User: A tryptophan sits in a loop of my target, beside a stretch of strands rich in aromatic and charged residues. The protein is a cystatin domain-containing protein from Spirodela intermedia, and the binder is a nanobody.

Target sequence: MRTQLPSILLLLAVLSAVAFQSHATKGYPTPGWNRIKKVEDYHVQSIARFAVAEHNRQTGDKLEYVRIYRGYVDGQYYRLFIQATDQVKARKYEAVVFEKLWDKVRELVYFRSSS

Starting nanobody: QVQLQESGGGLVQPGGSLRLSCAASGTTFSLYLAGWYRQAPGKERELVASIFHTGRTEYAESVEGRFTISRDNVKNTLYLQMNSLKPEDTAMYYCRDFLNDSWGQGTQVTVSS

Predicted complex (target, then binder):
Amino acid sequence: MRTQLPSILLLLAVLSAVAFQSHATKGYPTPGWNRIKKVEDYHVQSIARFAVAEHNRQTGDKLEYVRIYRGYVDGQYYRLFIQATDQVKARKYEAVVFEKLWDKVRELVYFRSSS
Amino acid sequence: QVQLQESGGGLVQPGGSLRLSCAASGTTFSLYLAGWYRQAPGKERELVASIFHTGRTEYAESVEGRFTISRDNVKNTLYLQMNSLKPEDTAMYYCRDFLNDSWGQGTQVTVSS
Repeated sequence: MRTQLPSILLLLAVLSAVAFQSHATKGYPTPGWNRIKKVEDYHVQSIARFAVAEHNRQTGDKLEYVRIYRGYVDGQYYRLFIQATDQVKARKYEAVVFEKLWDKVRELVYFRSSS
Repeated sequence: QVQLQESGGGLVQPGGSLRLSCAASGTTFSLYLAGWYRQAPGKERELVASIFHTGRTEYAESVEGRFTISRDNVKNTLYLQMNSLKPEDTAMYYCRDFLNDSWGQGTQVTVSS
């Protein structure tokens, strides 16, 4: 006896519900930036340290990473609001990093003071 | 404030091509990171292609080799060339300026016999 028709309908309903929740939450295409709940996560921290190190390599600056105070993710893009110090004063910066985990690729897309 | 307007969508047969345009206006235009998203009925929005300030591009696996993102800095316009279109490319296509978190209203692409 084949009783798989209810399972197929349930599967379609689950897929529809996931799509509905995404659309219904905002009523238009969801903005891509989603807040990072735990910026203390080791992976997120490593991205912030990369952003500062890469900025220094590109510009000759000697910033030292201090902390992340706010972060967002959009697919493979991280947008991190960080503090870094030039050994005189800690300043706030905004960094965007692209990461492709399988290829172990990271690129600094954007790094600027956010004052 | 950047304002974005897409154009170039339409109905096309499988295997056909379309070129989408996204004109930016309204203020000082900066495309440090810009891209094209699409959303098909019943599916989540997905990033299709993005382009960095340096000219580096990235593509979703499903469109790589078929789609090309580009920009014209003189015209302040972002493009998406879509070749070898398939029915699964049917979606509303949106352009986005990531740093300004600005979206266009979308242009419909329909790939059907």

How do the two fit together?

Advisor: That tryptophan is the target's W33. The nanobody's CDR3 lies against it and reaches the target's Y77, R79 and Y110. CDR1 meets Y77, V109, Y110 and R112, CDR2 covers Y77, F98, K100, E107 and V109, and the framework rests on P31. Numbering is sequential along each chain, without an antibody scheme. All structures and binding verdicts here are computed, and no experiment supports them.

User: What does the replacement L99F in the nanobody's CDR3 do?

Advisor: It makes a far poorer predicted binder. L99 packs on the target's Y110 and forms a backbone hydrogen bond to R79, whereas the variant has no reliable pose. The larger ring may not fit among its present neighbors, and the start remains the working design.

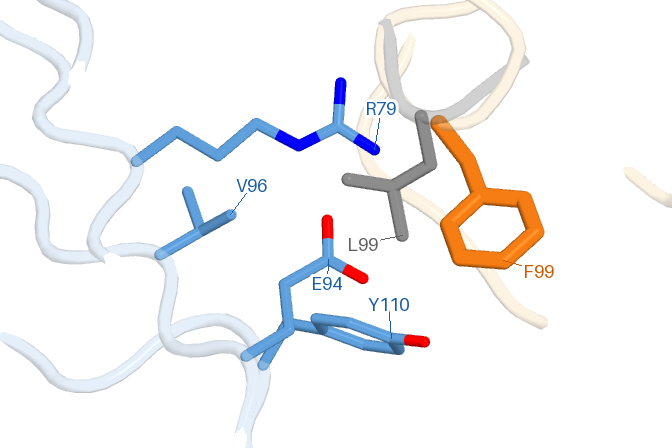
L99F overlaid on the earlier pose near the target's R79, V96 and Y110, with the old side chain gray, the new one orange and target residues blue. In every panel, a dashed line is a polar contact in that particular model; the text goes by what most predictions agree on, which may be fewer bonds.

User: And F98I, next door?

Advisor: It is about level by the score, so it is not kept. Isoleucine preserves the backbone hydrogen bond and packing with the target's W33 but loses Y77. The binder's F52 also leaves Y77, and its E58 nears the like-charged target E107. The ring at 98 appears dispensable.

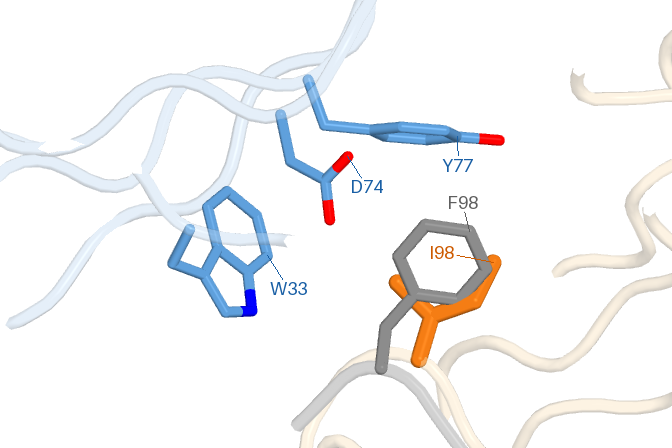
F98I beside the target's W33, D74 and Y77.

User: What about Y32F with R96L?

Advisor: The pair is much less likely to bind, by the model, and cannot be placed with confidence. In CDR1, Y32 packs on the target's Y110 and R112 and hydrogen-bonds to R112. In CDR3, R96 forms a salt bridge with the target's D74. A hydroxyl and a charge disappear together, so either could be responsible.

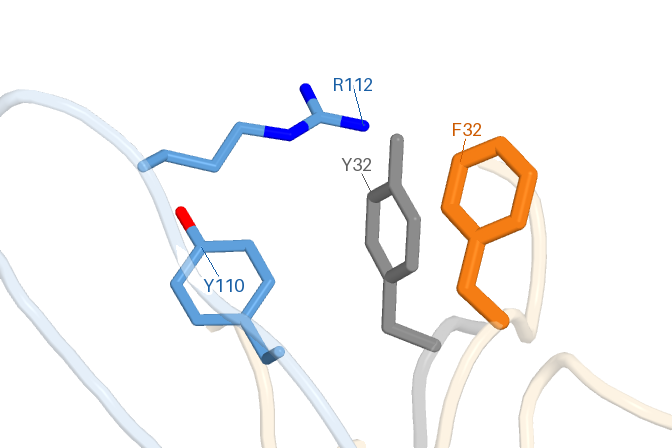
Y32F overlaid on the earlier pose near the target's Y110 and R112.

User: How does S50D with R96K fare?

Advisor: It is far inferior by the score, with no dependable pose. S50 in CDR2 hydrogen-bonds to the target's Y77, and aspartate would put a charge against that ring. Lysine at 96 stays positive but lacks arginine's forked head for pairing with D74. The two effects cannot be separated.

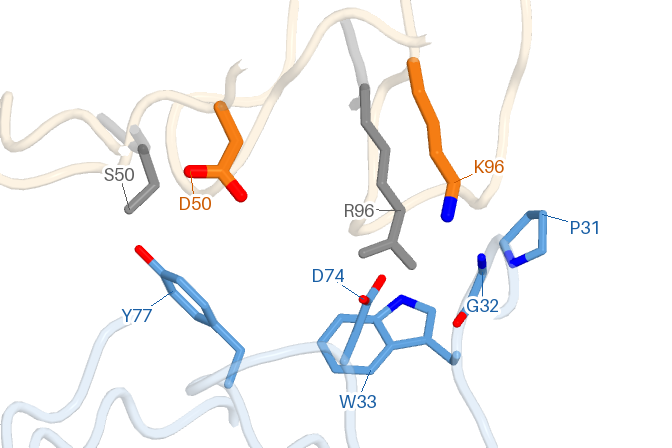
S50D and R96K with the target's W33, D74 and Y77.

User: Suppose CDR2 takes F52K.

Advisor: That gives a much poorer predicted binder. F52 packs on the target's Y77, F98, E107 and V109, and with lysine the pose becomes uncertain. Although E107 offers an opposite charge, the patch is mostly hydrophobic and probably suits a charged side chain badly.

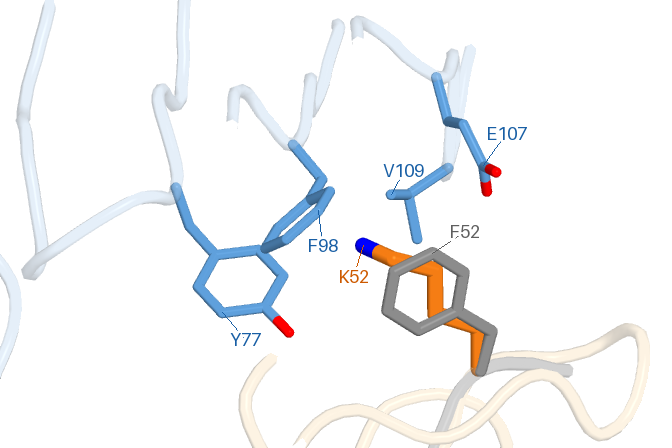
F52K overlaid on the earlier pose among the target's Y77, F98, E107 and V109.

User: What happens with F98Y and L99N together?

Advisor: By the model, binding is far less likely, and no trustworthy pose emerges. The original residues pack on the target's W33, Y77 and Y110. Both replacements add polar groups to these aromatic contacts, which may be costly, though neither is tested alone.

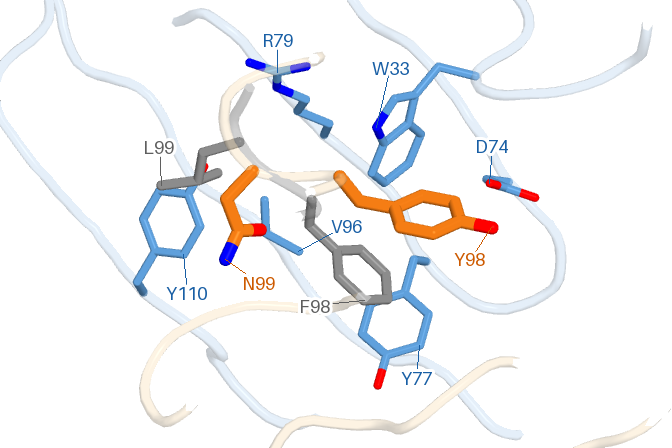
F98Y and L99N near the target's W33, Y77, R79 and Y110.

User: And F52I?

Advisor: This is a better predicted binder and becomes the working design. The pose shifts, and isoleucine holds the target's Y77, E107 and V109 while giving up its F98. Contacts alone do not explain the gain, but a compact hydrophobic side chain may let CDR2 settle more comfortably.

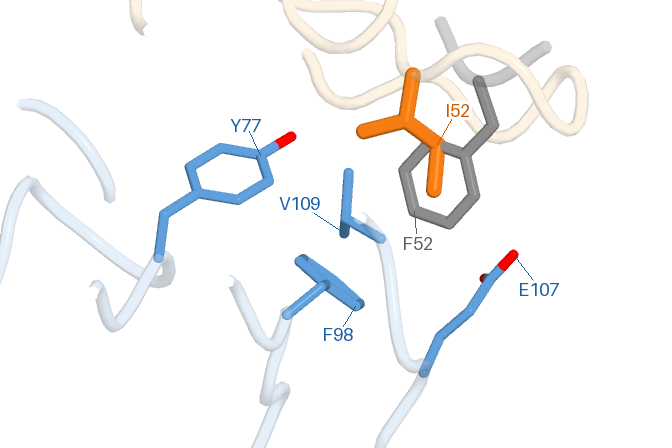
F52I among the target's Y77, F98, E107 and V109.

User: What does I52L do from there?

Advisor: It is inferior by the score, so I52 stays. The pose moves again, and leucine touches only the target's V109, losing Y77 and E107. The two side chains are isomers, which suggests that shape matters here as well as hydrophobicity.

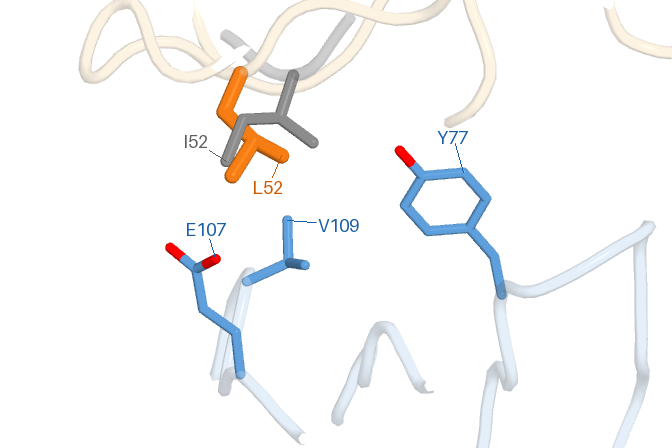
I52L near the target's Y77, E107 and V109.

User: How about T54H with R56K, both in CDR2?

Advisor: The variant is less likely to bind, by the model. T54 hydrogen-bonds to the target's E107 in the working design, while histidine makes no stable contact. Lysine keeps R56's salt bridge to E107 but packs there instead of on the target's F98. The binder's Y32 also loses its bond to R112, while its E44 gains the target's Y28. Neither replacement can be singled out.

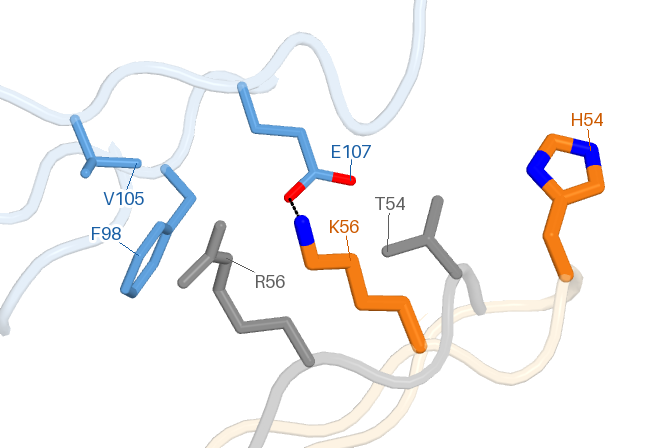
T54H and R56K near the target's F98, V105 and E107.

User: And R56D alone?

Advisor: A poorer predicted binder results. The salt bridge with the target's E107 and the packing on its F98 give way to two negative charges close together. Repulsion is a likely cause, and a new contact between the binder's E44 and the target's P29 does not make up for it.

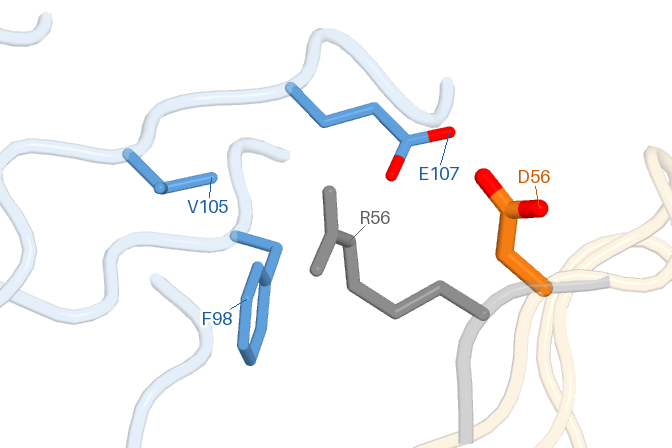
R56D near the target's F98, V105 and E107.

User: What if F98I and L99F are combined?

Advisor: The combination is superior by the score and becomes the working design. The pose shifts with both backbone hydrogen bonds intact. I98 gives up the old ring's packing on the target's W33 and D74, while F99 covers R79 and V96 as well as Y110. The binder's L33 gains the target's W33, and its Y37 gains P31.

Neither replacement helps alone in the starting design, so perhaps shrinking 98 lets a ring fit at 99. I52 is also present now and may contribute.

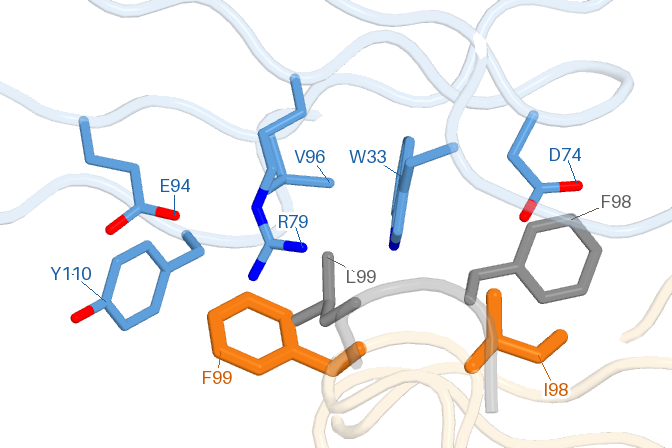
F98I and L99F with the target's W33, R79, V96 and Y110.

User: What comes of T54M?

Advisor: By the model, it is less likely to bind. Methionine cannot supply threonine's hydrogen bond to the target's E107 and finds no lasting contact. The binder's I52 loses E107 and its L33 loses W33, although D101 picks up W33. Together with the histidine variant, this suggests a preference for a small hydroxyl side chain.

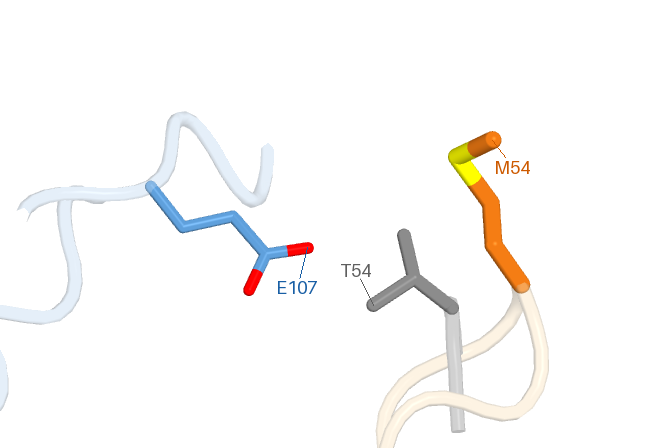
T54M beside the target's E107.

User: And S50L with F99L?

Advisor: That pair is a far poorer predicted binder, without a credible pose. Leucine at 50 removes the hydroxyl that bonds to the target's Y77 and adds bulk. Leucine at 99 removes the ring lying on R79, V96 and Y110. Earlier designs tolerate L99, which casts some suspicion on S50L, but the trial does not isolate it.

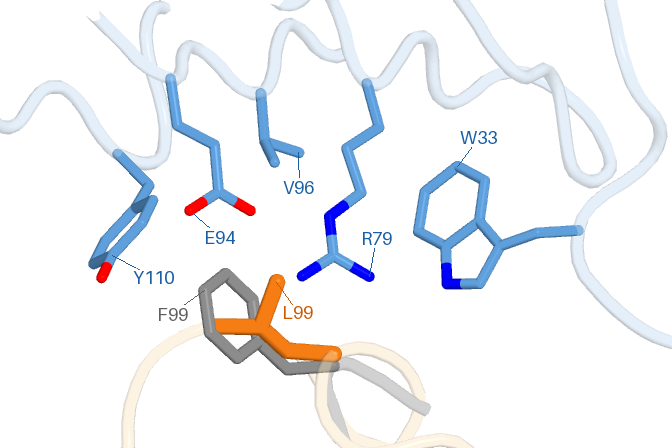
F99L near the target's R79, V96 and Y110.

User: What about R96W?

Advisor: It is far inferior by the score, and the model cannot settle on a pose. Tryptophan is bulky and neutral, so it cannot reproduce the salt bridge to the target's D74. Every variant lacking R96 fares badly, and this one ties the loss to that position alone.

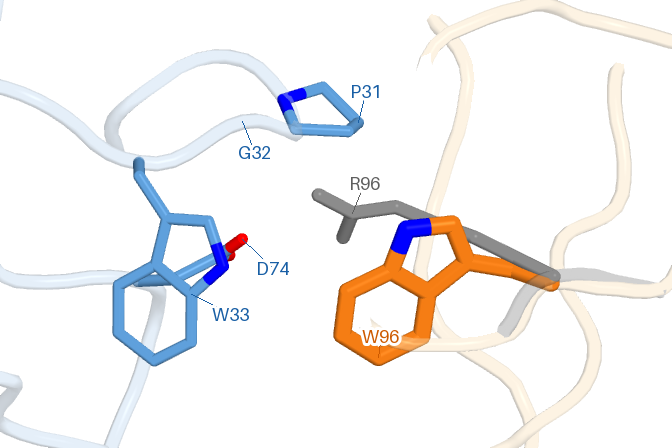
R96W overlaid on the earlier pose near the target's G32, W33 and D74.

User: How does D101W in CDR3 turn out?

Advisor: It is much less likely to bind, by the model, and its placement is unreliable. D101 only grazes the target's G32 and W33, so lost contacts hardly explain this. The large ring may crowd the target's loop or disturb the shape of CDR3.

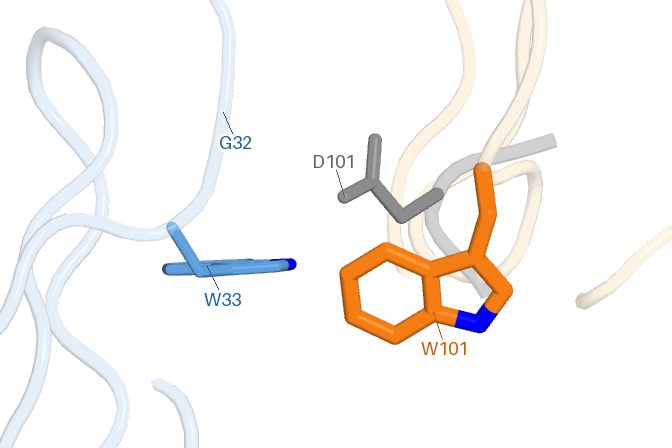
D101W overlaid on the earlier pose near the target's G32 and W33.

User: And L33I in CDR1?

Advisor: This makes a far better predicted binder, which becomes the working design. The side chain stays on the target's Y77 and trades W33 for V109. The binder's I52 meanwhile trades E107 for the target's F98. Branching close to the backbone may help the two isoleucines cover this hydrophobic patch together.

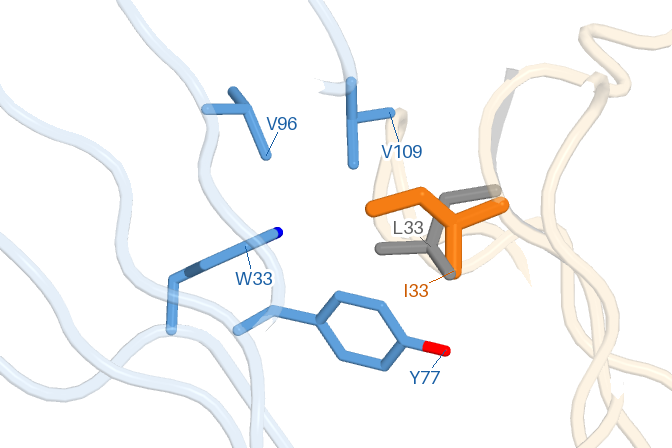
L33I among the target's W33, Y77, V96 and V109.

User: What does I98P do?

Advisor: By the score it is greatly inferior, and no firm pose is found. I98 holds the target's W33 through a backbone hydrogen bond, as phenylalanine does. Proline has no amide hydrogen and restricts the backbone, so it could break that bond or bend CDR3 out of position.

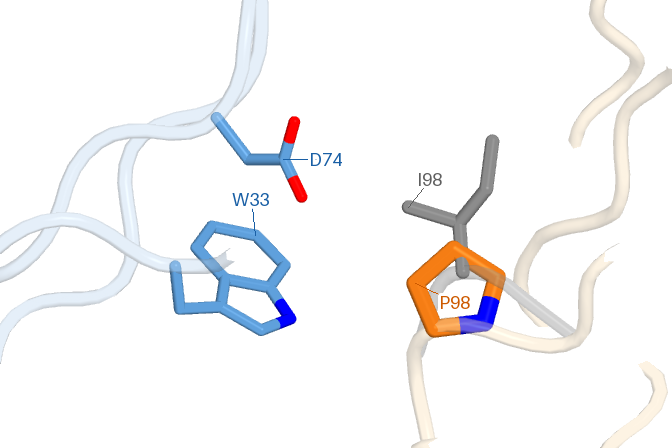
I98P overlaid on the earlier pose near the target's W33 and D74.

User: And T54E with F99H?

Advisor: Together they give a much poorer predicted binder. Glutamate loses threonine's bond and packing with the target's E107, shares that residue's charge, and only brushes V109. Histidine keeps the backbone bond to R79 and adds a hydrogen bond to Y110, where it still packs, but loses packing on R79 and V96. The binder's I33 and H53 also let go of V109, and I52 leaves the target's F98. Either replacement could drive this wider loosening.

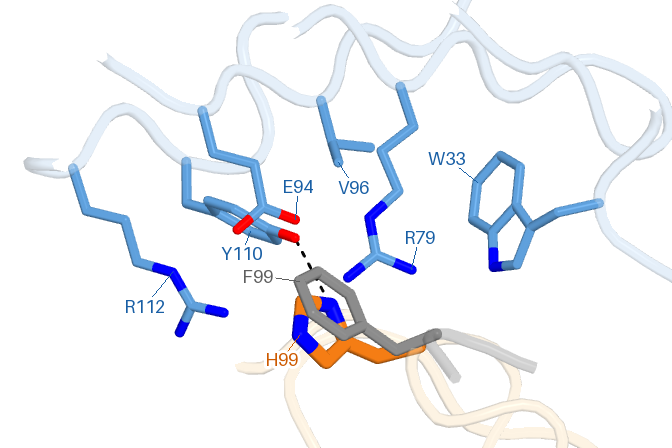
F99H near the target's R79, V96, Y110 and R112.

User: Which design comes out best overall?

Advisor: The one carrying L33I, F52I, F98I and L99F. It is a far better predicted binder than the start, and its modelled interface is confident.

Final nanobody: QVQLQESGGGLVQPGGSLRLSCAASGTTFSLYIAGWYRQAPGKERELVASIIHTGRTEYAESVEGRFTISRDNVKNTLYLQMNSLKPEDTAMYYCRDIFNDSWGQGTQVTVSS

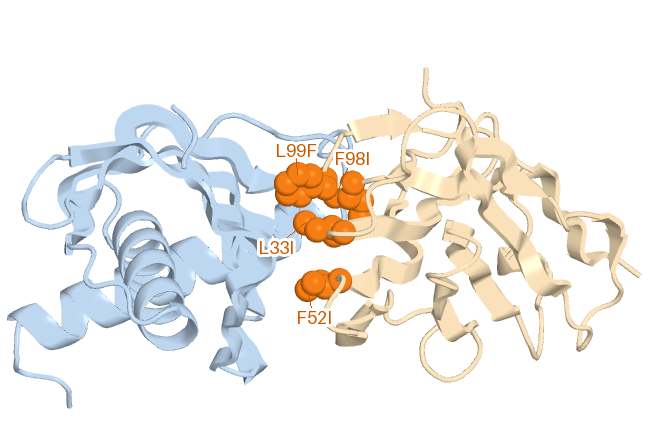
The final complex, with the target pale blue, the binder pale orange and side chains that differ from the start as orange spheres.

User: So what does this target want from a binder?

Advisor: The predictions favor well-fitted hydrophobic side chains surrounded by specific polar contacts. Isoleucines at binder positions 33 and 52 cover the target's patch of Y77, F98 and V109, and leucine does less well at either. Phenylalanine at 99 lies on the target's R79, V96 and Y110, but is favored only in designs that also carry I98 and I52. The backbone at 98 and 99 bonds to the target's W33 and R79.

Around these, the predictions favor keeping R96 for the target's D74, and T54 and R56 for its E107. The binder's Y32 and S50 bond to R112 and Y77, though their individual importance is unresolved. Its E58 pairs with K100, its H53 bonds to the backbone of V109, and its framework rests on Y28 and P31, all untested by replacement.

The things to avoid are lysine at 52, negative charge beside the target's E107, long side chains at 54, proline at 98, and tryptophan at 96 or 101.